An antibody aimed at this site has to satisfy a row of charged side chains, pair with the exposed backbone of a loop, and cover nonpolar patches on the neighbouring helices. The target is an HTH araC/xylS-type domain-containing protein from Hydrocarboniphaga effusa.

Target sequence: MNRLDGDPGASVAASRRASGTSLRMLEARAFIEAHFTHPITPTRIARHVGLATPLLNREFQRAFGESPRQVLMNCRMRAAHDRLADGTPTTEVALQVGYHSDRTFAADYRKWLSAAQ

Starting antibody Fv: VH: QVQLVQSGGEVKKPGASVKVSCKASGYDFKDGILSWVRQAPGQGLEWMGWILLNADIAKYAQKVQGRVSMTIDTHTSTANMELRSLRSDDTAVYYCAKDYRKRTPTGRYYTDDVWGQGTTVTVSS VL: DVVMTQSPLSLPVTLGQPASISCRSSQSLLNNEGNNNLSWFQQRPGQSPRRLIYKASNRASGVPDRFSGSGSGTDFTLKISRVEAEDVGVYYCMQHLEFGYTFGGGTKVEIK

Here is the predicted structure of the unmutated complex.
Amino acid sequence: MNRLDGDPGASVAASRRASGTSLRMLEARAFIEAHFTHPITPTRIARHVGLATPLLNREFQRAFGESPRQVLMNCRMRAAHDRLADGTPTTEVALQVGYHSDRTFAADYRKWLSAAQ
Amino acid sequence: QVQLVQSGGEVKKPGASVKVSCKASGYDFKDGILSWVRQAPGQGLEWMGWILLNADIAKYAQKVQGRVSMTIDTHTSTANMELRSLRSDDTAVYYCAKDYRKRTPTGRYYTDDVWGQGTTVTVSS
Amino acid sequence: DVVMTQSPLSLPVTLGQPASISCRSSQSLLNNEGNNNLSWFQQRPGQSPRRLIYKASNRASGVPDRFSGSGSGTDFTLKISRVEAEDVGVYYCMQHLEFGYTFGGGTKVEIK
Repeated sequence: MNRLDGDPGASVAASRRASGTSLRMLEARAFIEAHFTHPITPTRIARHVGLATPLLNREFQRAFGESPRQVLMNCRMRAAHDRLADGTPTTEVALQVGYHSDRTFAADYRKWLSAAQ
Repeated sequence: QVQLVQSGGEVKKPGASVKVSCKASGYDFKDGILSWVRQAPGQGLEWMGWILLNADIAKYAQKVQGRVSMTIDTHTSTANMELRSLRSDDTAVYYCAKDYRKRTPTGRYYTDDVWGQGTTVTVSS
Repeated sequence: DVVMTQSPLSLPVTLGQPASISCRSSQSLLNNEGNNNLSWFQQRPGQSPRRLIYKASNRASGVPDRFSGSGSGTDFTLKISRVEAEDVGVYYCMQHLEFGYTFGGGTKVEIK
């Protein structure tokens, strides 16, 4: 008699994966944290972990409560803050952390500082 | 060379306000963080806050939050720190300080600073 | 607030001998890029402070190479390899990792 395939153990494993953070989402987050100074996009991140972009965005939000763009911005703003504190000019800091516009950088930095208070 | 020249010393009564100015000489304020630091008689340094010069962004120490305002007048290259509702324990020398990055002749960069000469504020009855 | 603790509070030294000043923070000062947001300042008698060290170990402009900084995370040290008369003053560490900066209590260096 060979019917052990319906084992509750298989069902429990499926439940754990549905409620937990997947290895692909952890890898996606690690990729952002390693490459935030470059012009990476959700599409580039999705490609890194072998997912379609809509699926990455949905699963990433579910896993972490933030979008890939939000995590990217937070990494950039923390690095920017540390460099400003060391005397690096704002124009240089913006470029170093992956911004192309000083105006956009300043707006995001102001928003980030307000949220952290 | 860049210099920060501060306003002269002041004597104030409790409850009054004081405004200390800090003017860049030989260089316009353009970018980066300017800090205000105070030192009570015989005591150590106490950070009061910083302002990001090219944006309307400031951060204040908790001890003075709600009593302090830091501003920049770009036309005169002058930073101002106003401390309101003065108490006797606000008696101190007040410094402005600016960090900036400098370039060596070989093209490398390093952090340097410049400090104002200090402004003595005395709060007494 | 991040609390910065310096020791000793007073450090009498003999000219030409080494000096060592300790600074400890209540939390790690290591940032996301592996740099420590810790600076050392010198205040000579009657003068404004000046930065000696930034990012825990980098000398600022014009600082003699007898000054060196070391440490990471929560424990930091400023060393003067051979103390000179002009090194008399008070030395402060300062953290600038978080939005509110804080100084240590200071270490007074004097010639005995």

Binding was never measured; every structure and effect here came from computational prediction. Numbering runs sequentially along each chain. Antibody residues are marked VH or VL, and unmarked residues belong to the target. Each trial was compared with its parent, the best design at that point.

## Trial 1: VH 32, 33 and 56

VH Gly32 to Ser, VH Ile33 to Gly and VH Asp56 to Lys had a neutral predicted effect. Packing on Leu84 vanished with the isoleucine, and VH Asn54 lost its hydrogen bond to Thr90. New bonding from the VH Asp31 backbone to Thr90 may have compensated. The parent stayed.

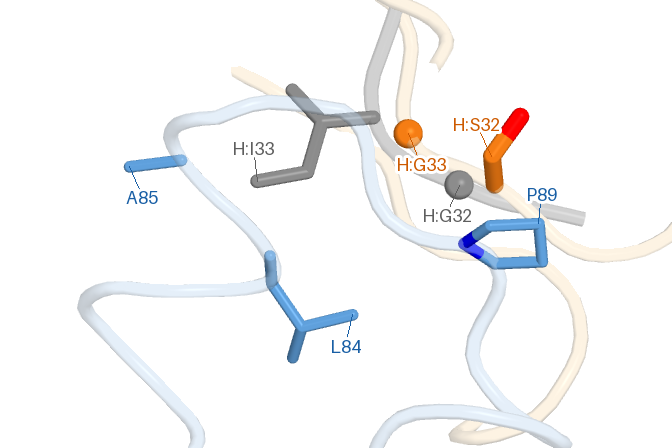
VH Gly32 to Ser and VH Ile33 to Gly near Leu84 and Pro89, with old side chains gray, new ones orange and target residues blue. Each close-up shows one of several predicted models, with close polar atoms joined by dashes; only those that persist from model to model count as bonds in the text.

## Trial 2: VH 52, VL 32 and 97

For VH Leu52 to Lys, VL Asn32 to Asp and VL Leu97 to Trp, the predicted effect was strongly negative, and the set was discarded. VH Leu52 had rested against Leu84 and Tyr109, where burying a charge could be costly. However, the new complex could not be modelled reliably, leaving the cause open.

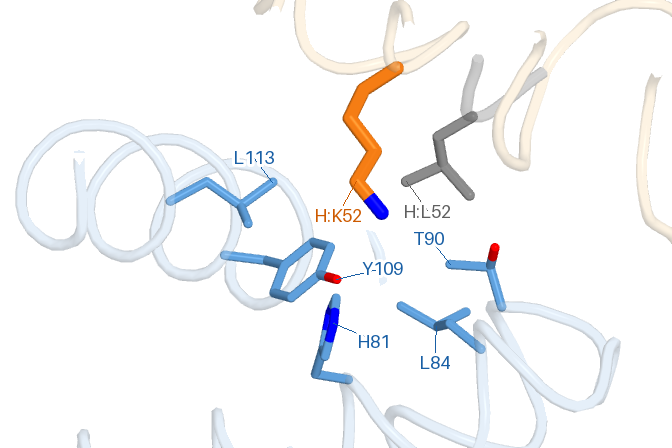
VH Leu52 to Lys beside Leu84 and Tyr109.

## Trial 3: VH 111, VL 33 and 99

VH Thr111 to Phe, VL Glu33 to Tyr and VL Phe99 to Trp gave a negative predicted effect and were dropped. In the parent, the threonine hydrogen-bonded to the Asp86 backbone, the glutamate paired with Arg83, and the phenylalanine lay against Trp112 and its neighbours. Lost polar pairing or added bulk might have hurt, but the pose was too uncertain to tell.

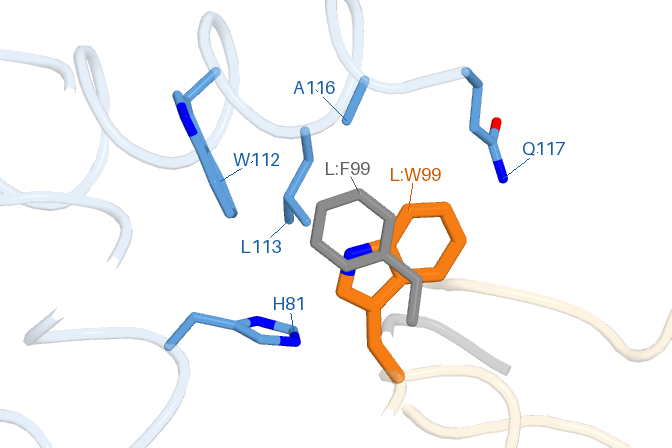
VL Phe99 to Trp near His81, Trp112 and Leu113.

## Trial 4: VL 37

The predicted effect of VL Asn37 to Tyr was neutral, so the parent remained. The hydrogen bond moved from the Asp82 side chain to its backbone, and the ring covered Asp82, Ala85 and Asp86. VH Thr111 lost its packing against Asp86, possibly cancelling the gain.

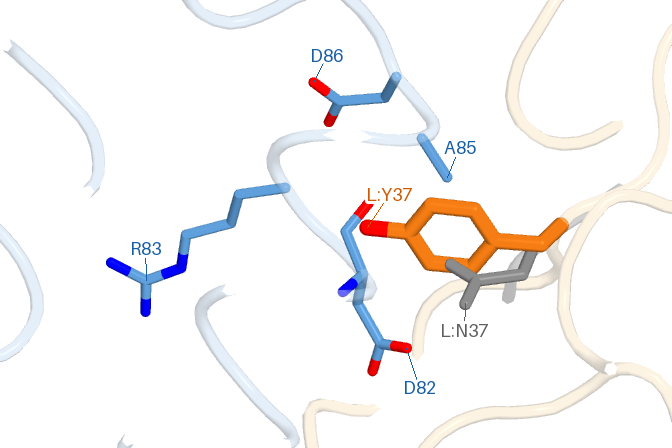
VL Asn37 to Tyr beside Asp82, Ala85 and Asp86.

## Trial 5: VL 99

VL Phe99 to Val had a strongly positive predicted effect and gave the new parent. Valine still touched His81, Trp112 and Leu113 but released Ala116, while the VL Glu98 backbone gained a hydrogen bond to His81. The smaller side chain probably let the loop settle against the helices while preserving nonpolar contact.

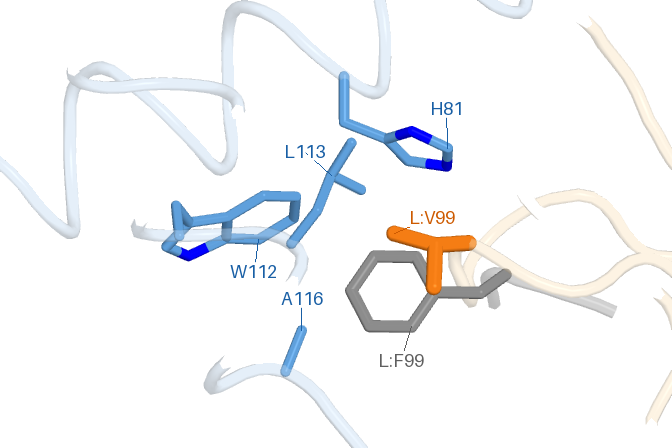
VL Phe99 to Val among His81, Trp112, Leu113 and Ala116.

## Trial 6: VH 52 and 111, VL 101

Together, VH Leu52 to Gly, VH Thr111 to Arg and VL Tyr101 to His had a negative predicted effect and were not kept. The arginine formed a salt bridge with Asp86, but glycine abandoned Leu84 and Tyr109, and histidine only grazed His81, where tyrosine had packed. The lost packing may have outweighed the new charge pair.

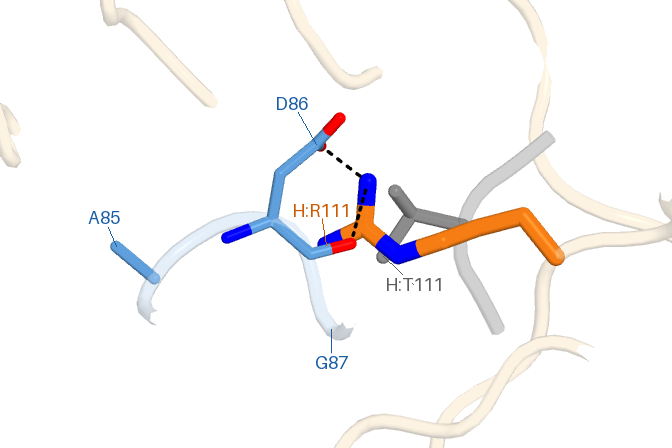
VH Thr111 to Arg near Asp86.

## Trial 7: VH 99, VL 31 and 35

VH Asp99 to Arg, VL Asn31 to Arg and VL Asn35 to Ser were neutral in predicted effect, leaving the parent in place. VH Arg99 made a salt bridge with Asp86, and VL Arg31 made one with Asp82 but sat close to the positive Arg78. Attraction and repulsion may have balanced. VL position 35 had no stable contact either way.

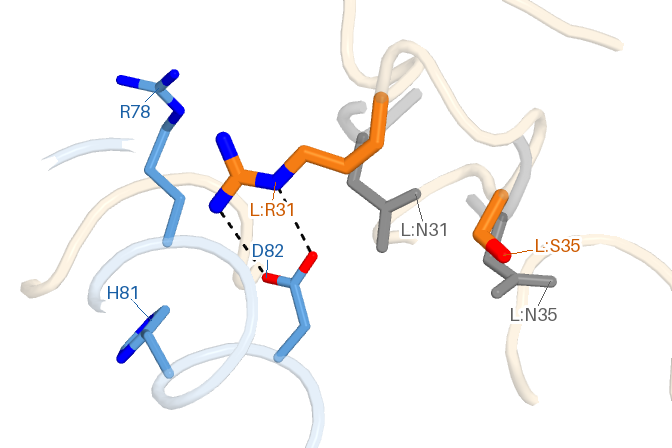
VL Asn31 to Arg and VL Asn35 to Ser, with Arg78 and Asp82.

## Trial 8: VL 97

Alone, VL Leu97 to Ser had no appreciable predicted effect and was set aside. Both residues hydrogen-bonded to Arg78 through their backbone, which suggests that the leucine side chain contributed little.

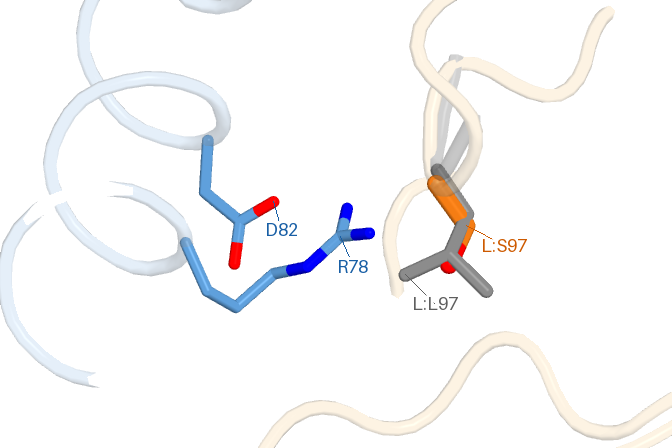
VL Leu97 to Ser near Arg78 and Asp82.

## Trial 9: VH 54 and 99, VL 101

With VH Asn54 to Ser, VH Asp99 to Tyr and VL Tyr101 to Phe, the predicted effect was neutral and the parent stood. Serine preserved the hydrogen bond to Thr90, the new tyrosine covered Asp86 and Gly87, and phenylalanine reached Ala85 as well as His81. Hydrogen bonds lost at the Thr91 and Asp86 backbones perhaps offset this packing.

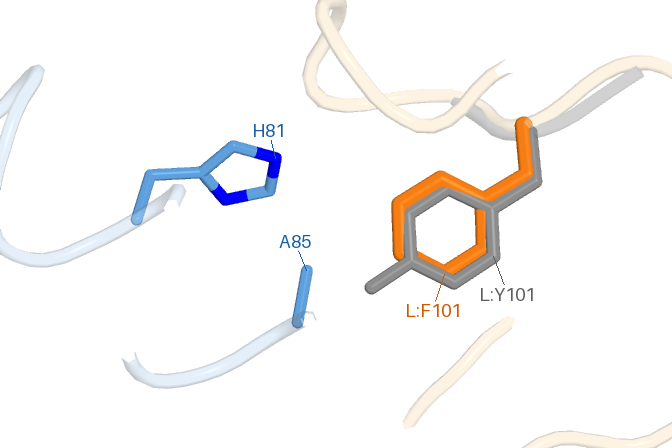
VL Tyr101 to Phe beside His81 and Ala85.

## Trial 10: VH 31 and 32, VL 55

VH Asp31 to Trp, VH Gly32 to Gln and VL Lys55 to Tyr produced a large negative predicted effect and were rejected. The aspartate side chain had hydrogen-bonded to Thr90 and Thr91 at the start of a helix, where exposed backbone amides suit a carboxylate. Tryptophan bonded only through its backbone, and tyrosine replaced the lysine's salt bridge to Asp86 with a hydrogen bond and packing. Either loss, or the added glutamine, could be responsible.

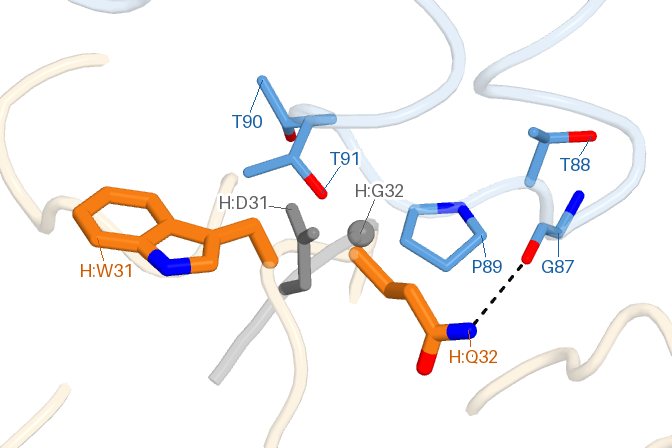
VH Asp31 to Trp and VH Gly32 to Gln near Pro89, Thr90 and Thr91.

## Trial 11: VH 33, 99 and 101

The combination of VH Ile33 to Phe, VH Asp99 to Thr and VH Arg101 to Tyr had a neutral predicted effect and was not adopted. Packing spread to His81, Ala85, Asp86, Gly87 and Pro89, while hydrogen bonds to His81, Gly87, Thr90 and Thr91 were lost. The exchange appears to have been roughly even.

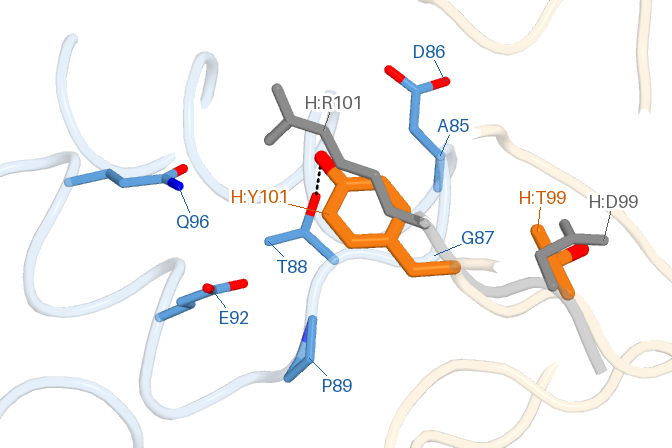
VH Arg101 to Tyr and VH Asp99 to Thr along Asp86, Gly87, Thr88 and Pro89.

## Trial 12: VH 99, VL 97 and 98

For VH Asp99 to Arg, VL Leu97 to Ser and VL Glu98 to Ile, the predicted effect was positive, and all were carried forward. Arginine paired with Asp86, whereas aspartate had only brushed the target. The backbone hydrogen bond at VL position 97 moved from Arg78 to His81, and isoleucine took over packing on His81 and Trp112 from VL Val99. Charge complementarity plausibly helped, though no mutation can be credited alone.

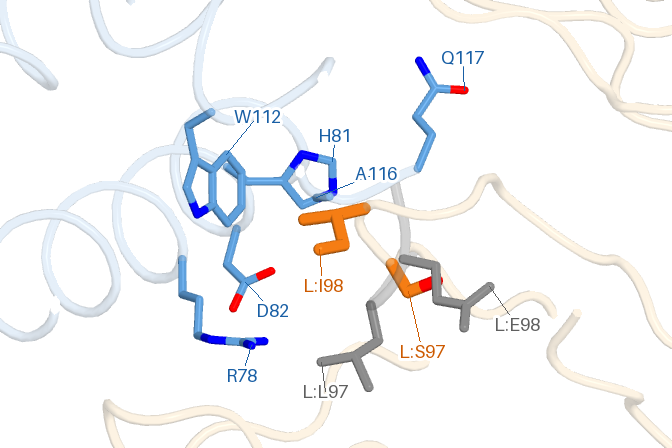
VL Glu98 to Ile and VL Leu97 to Ser near Arg78, His81 and Trp112.

## Trial 13: VH 52, 57 and 100

VH Leu52 to Ala, VH Ile57 to Val and VH Tyr100 to Phe had essentially no predicted effect, and the parent was retained. Alanine gave up close contact with Leu84 and Tyr109, valine met Leu113 instead of Arg110, and phenylalanine made no lasting contact. Fresh packing by VH Ile33 and VH Ala55 may have made up the difference.

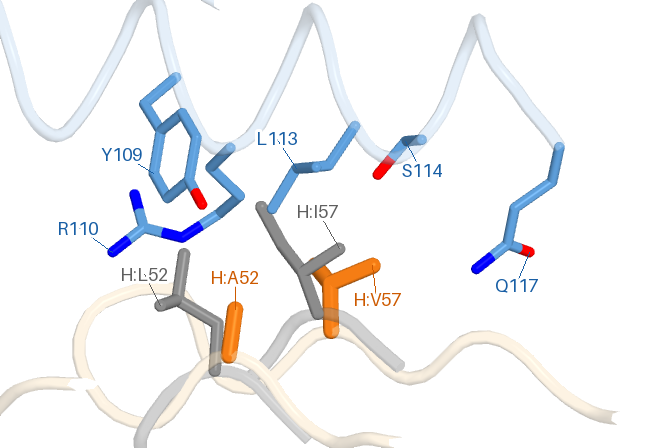
VH Ile57 to Val and VH Leu52 to Ala near Tyr109, Arg110 and Leu113, with the old binder superimposed on the new pose.

## Trial 14: VL 31

By itself, VL Asn31 to Arg had a negative predicted effect and was dropped. A salt bridge replaced the hydrogen bond to Asp82, but VL Asn32 lost its bond to the Cys75 backbone and VL Glu33 its packing on Ala79. Here and in trial 7, the long arginine seems to have reached Asp82 at a cost to its surroundings.

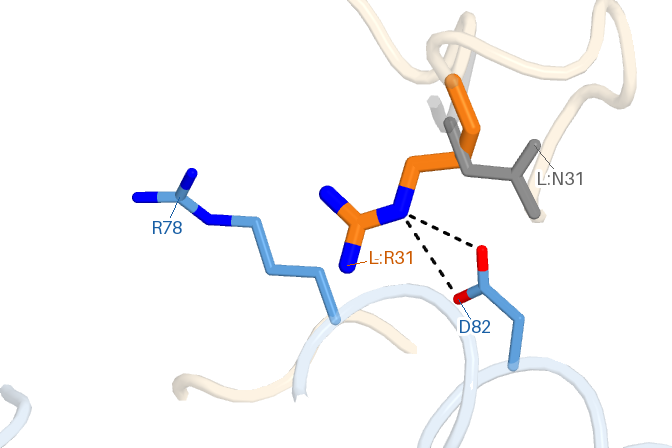
VL Asn31 to Arg beside Arg78 and Asp82.

## Trial 15: VH 57, VL 96 and 98

VH Ile57 to Leu, VL His96 to Pro and VL Ile98 to Glu had a positive predicted effect and were kept. Leucine added Tyr109 and Leu113 to the existing Arg110 contact. Proline stayed against Ala85 and gained a hydrogen bond from His81 to its backbone carbonyl, while VL Ser97 lost its bond to that residue. The restored glutamate still packed against His81 and Trp112, so those contacts did not require isoleucine. Broader packing or a stiffer loop could explain the gain.

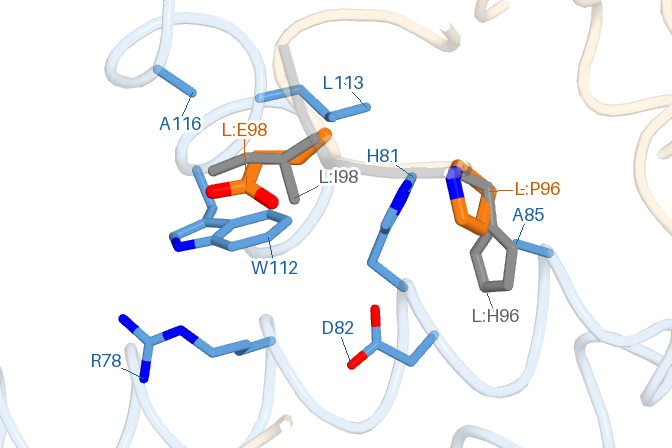
VL Ile98 to Glu and VL His96 to Pro near His81, Ala85 and Trp112.

## The resulting design

Trial 15 gave the best design overall, with a large positive predicted effect relative to the start. It carried VH Ile57 to Leu, VH Asp99 to Arg, VL His96 to Pro, VL Leu97 to Ser and VL Phe99 to Val.

Final sequence: VH: QVQLVQSGGEVKKPGASVKVSCKASGYDFKDGILSWVRQAPGQGLEWMGWILLNADLAKYAQKVQGRVSMTIDTHTSTANMELRSLRSDDTAVYYCAKRYRKRTPTGRYYTDDVWGQGTTVTVSS VL: DVVMTQSPLSLPVTLGQPASISCRSSQSLLNNEGNNNLSWFQQRPGQSPRRLIYKASNRASGVPDRFSGSGSGTDFTLKISRVEAEDVGVYYCMQPSEVGYTFGGGTKVEIK

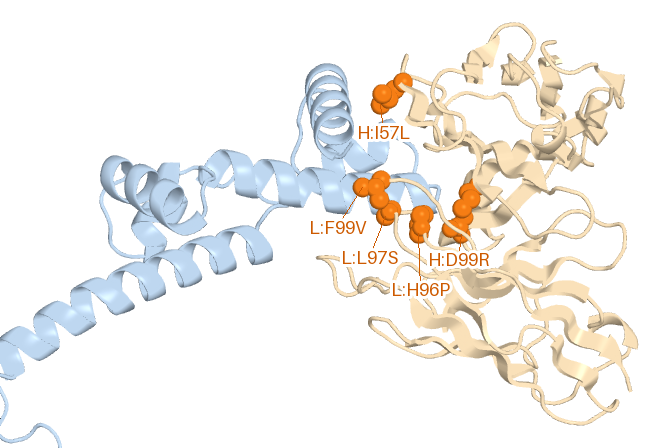
The final complex, with the target pale blue, the binder pale orange and side chains that differ from the start as orange spheres.

## What this target wants

The predictions most clearly favor a compact nonpolar residue at VL 99, in a loop whose backbone can hydrogen-bond to His81. Valine there was the only improvement isolated by a single mutation. VL Pro96, VH Leu57 against Tyr109 and Leu113, and VH Arg99 opposite Asp86 were favored within combinations.

The favored interface also keeps matched polar partners: VH Asp31 at Thr90 and Thr91, VL Glu33 at Arg83, VL Lys55 at Asp86, VH Arg101 at Glu92, and a short neutral amide at VL 31 for Asp82.

The predictions argue against arginine at VL 31. Less certainly, because these mutations came in groups, they disfavor lysine or glycine at VH 52 and aromatic replacements for the charges at VH 31, VL 33 and VL 55. Extra packing or a new salt bridge often brought no predicted gain when existing contacts were lost in exchange.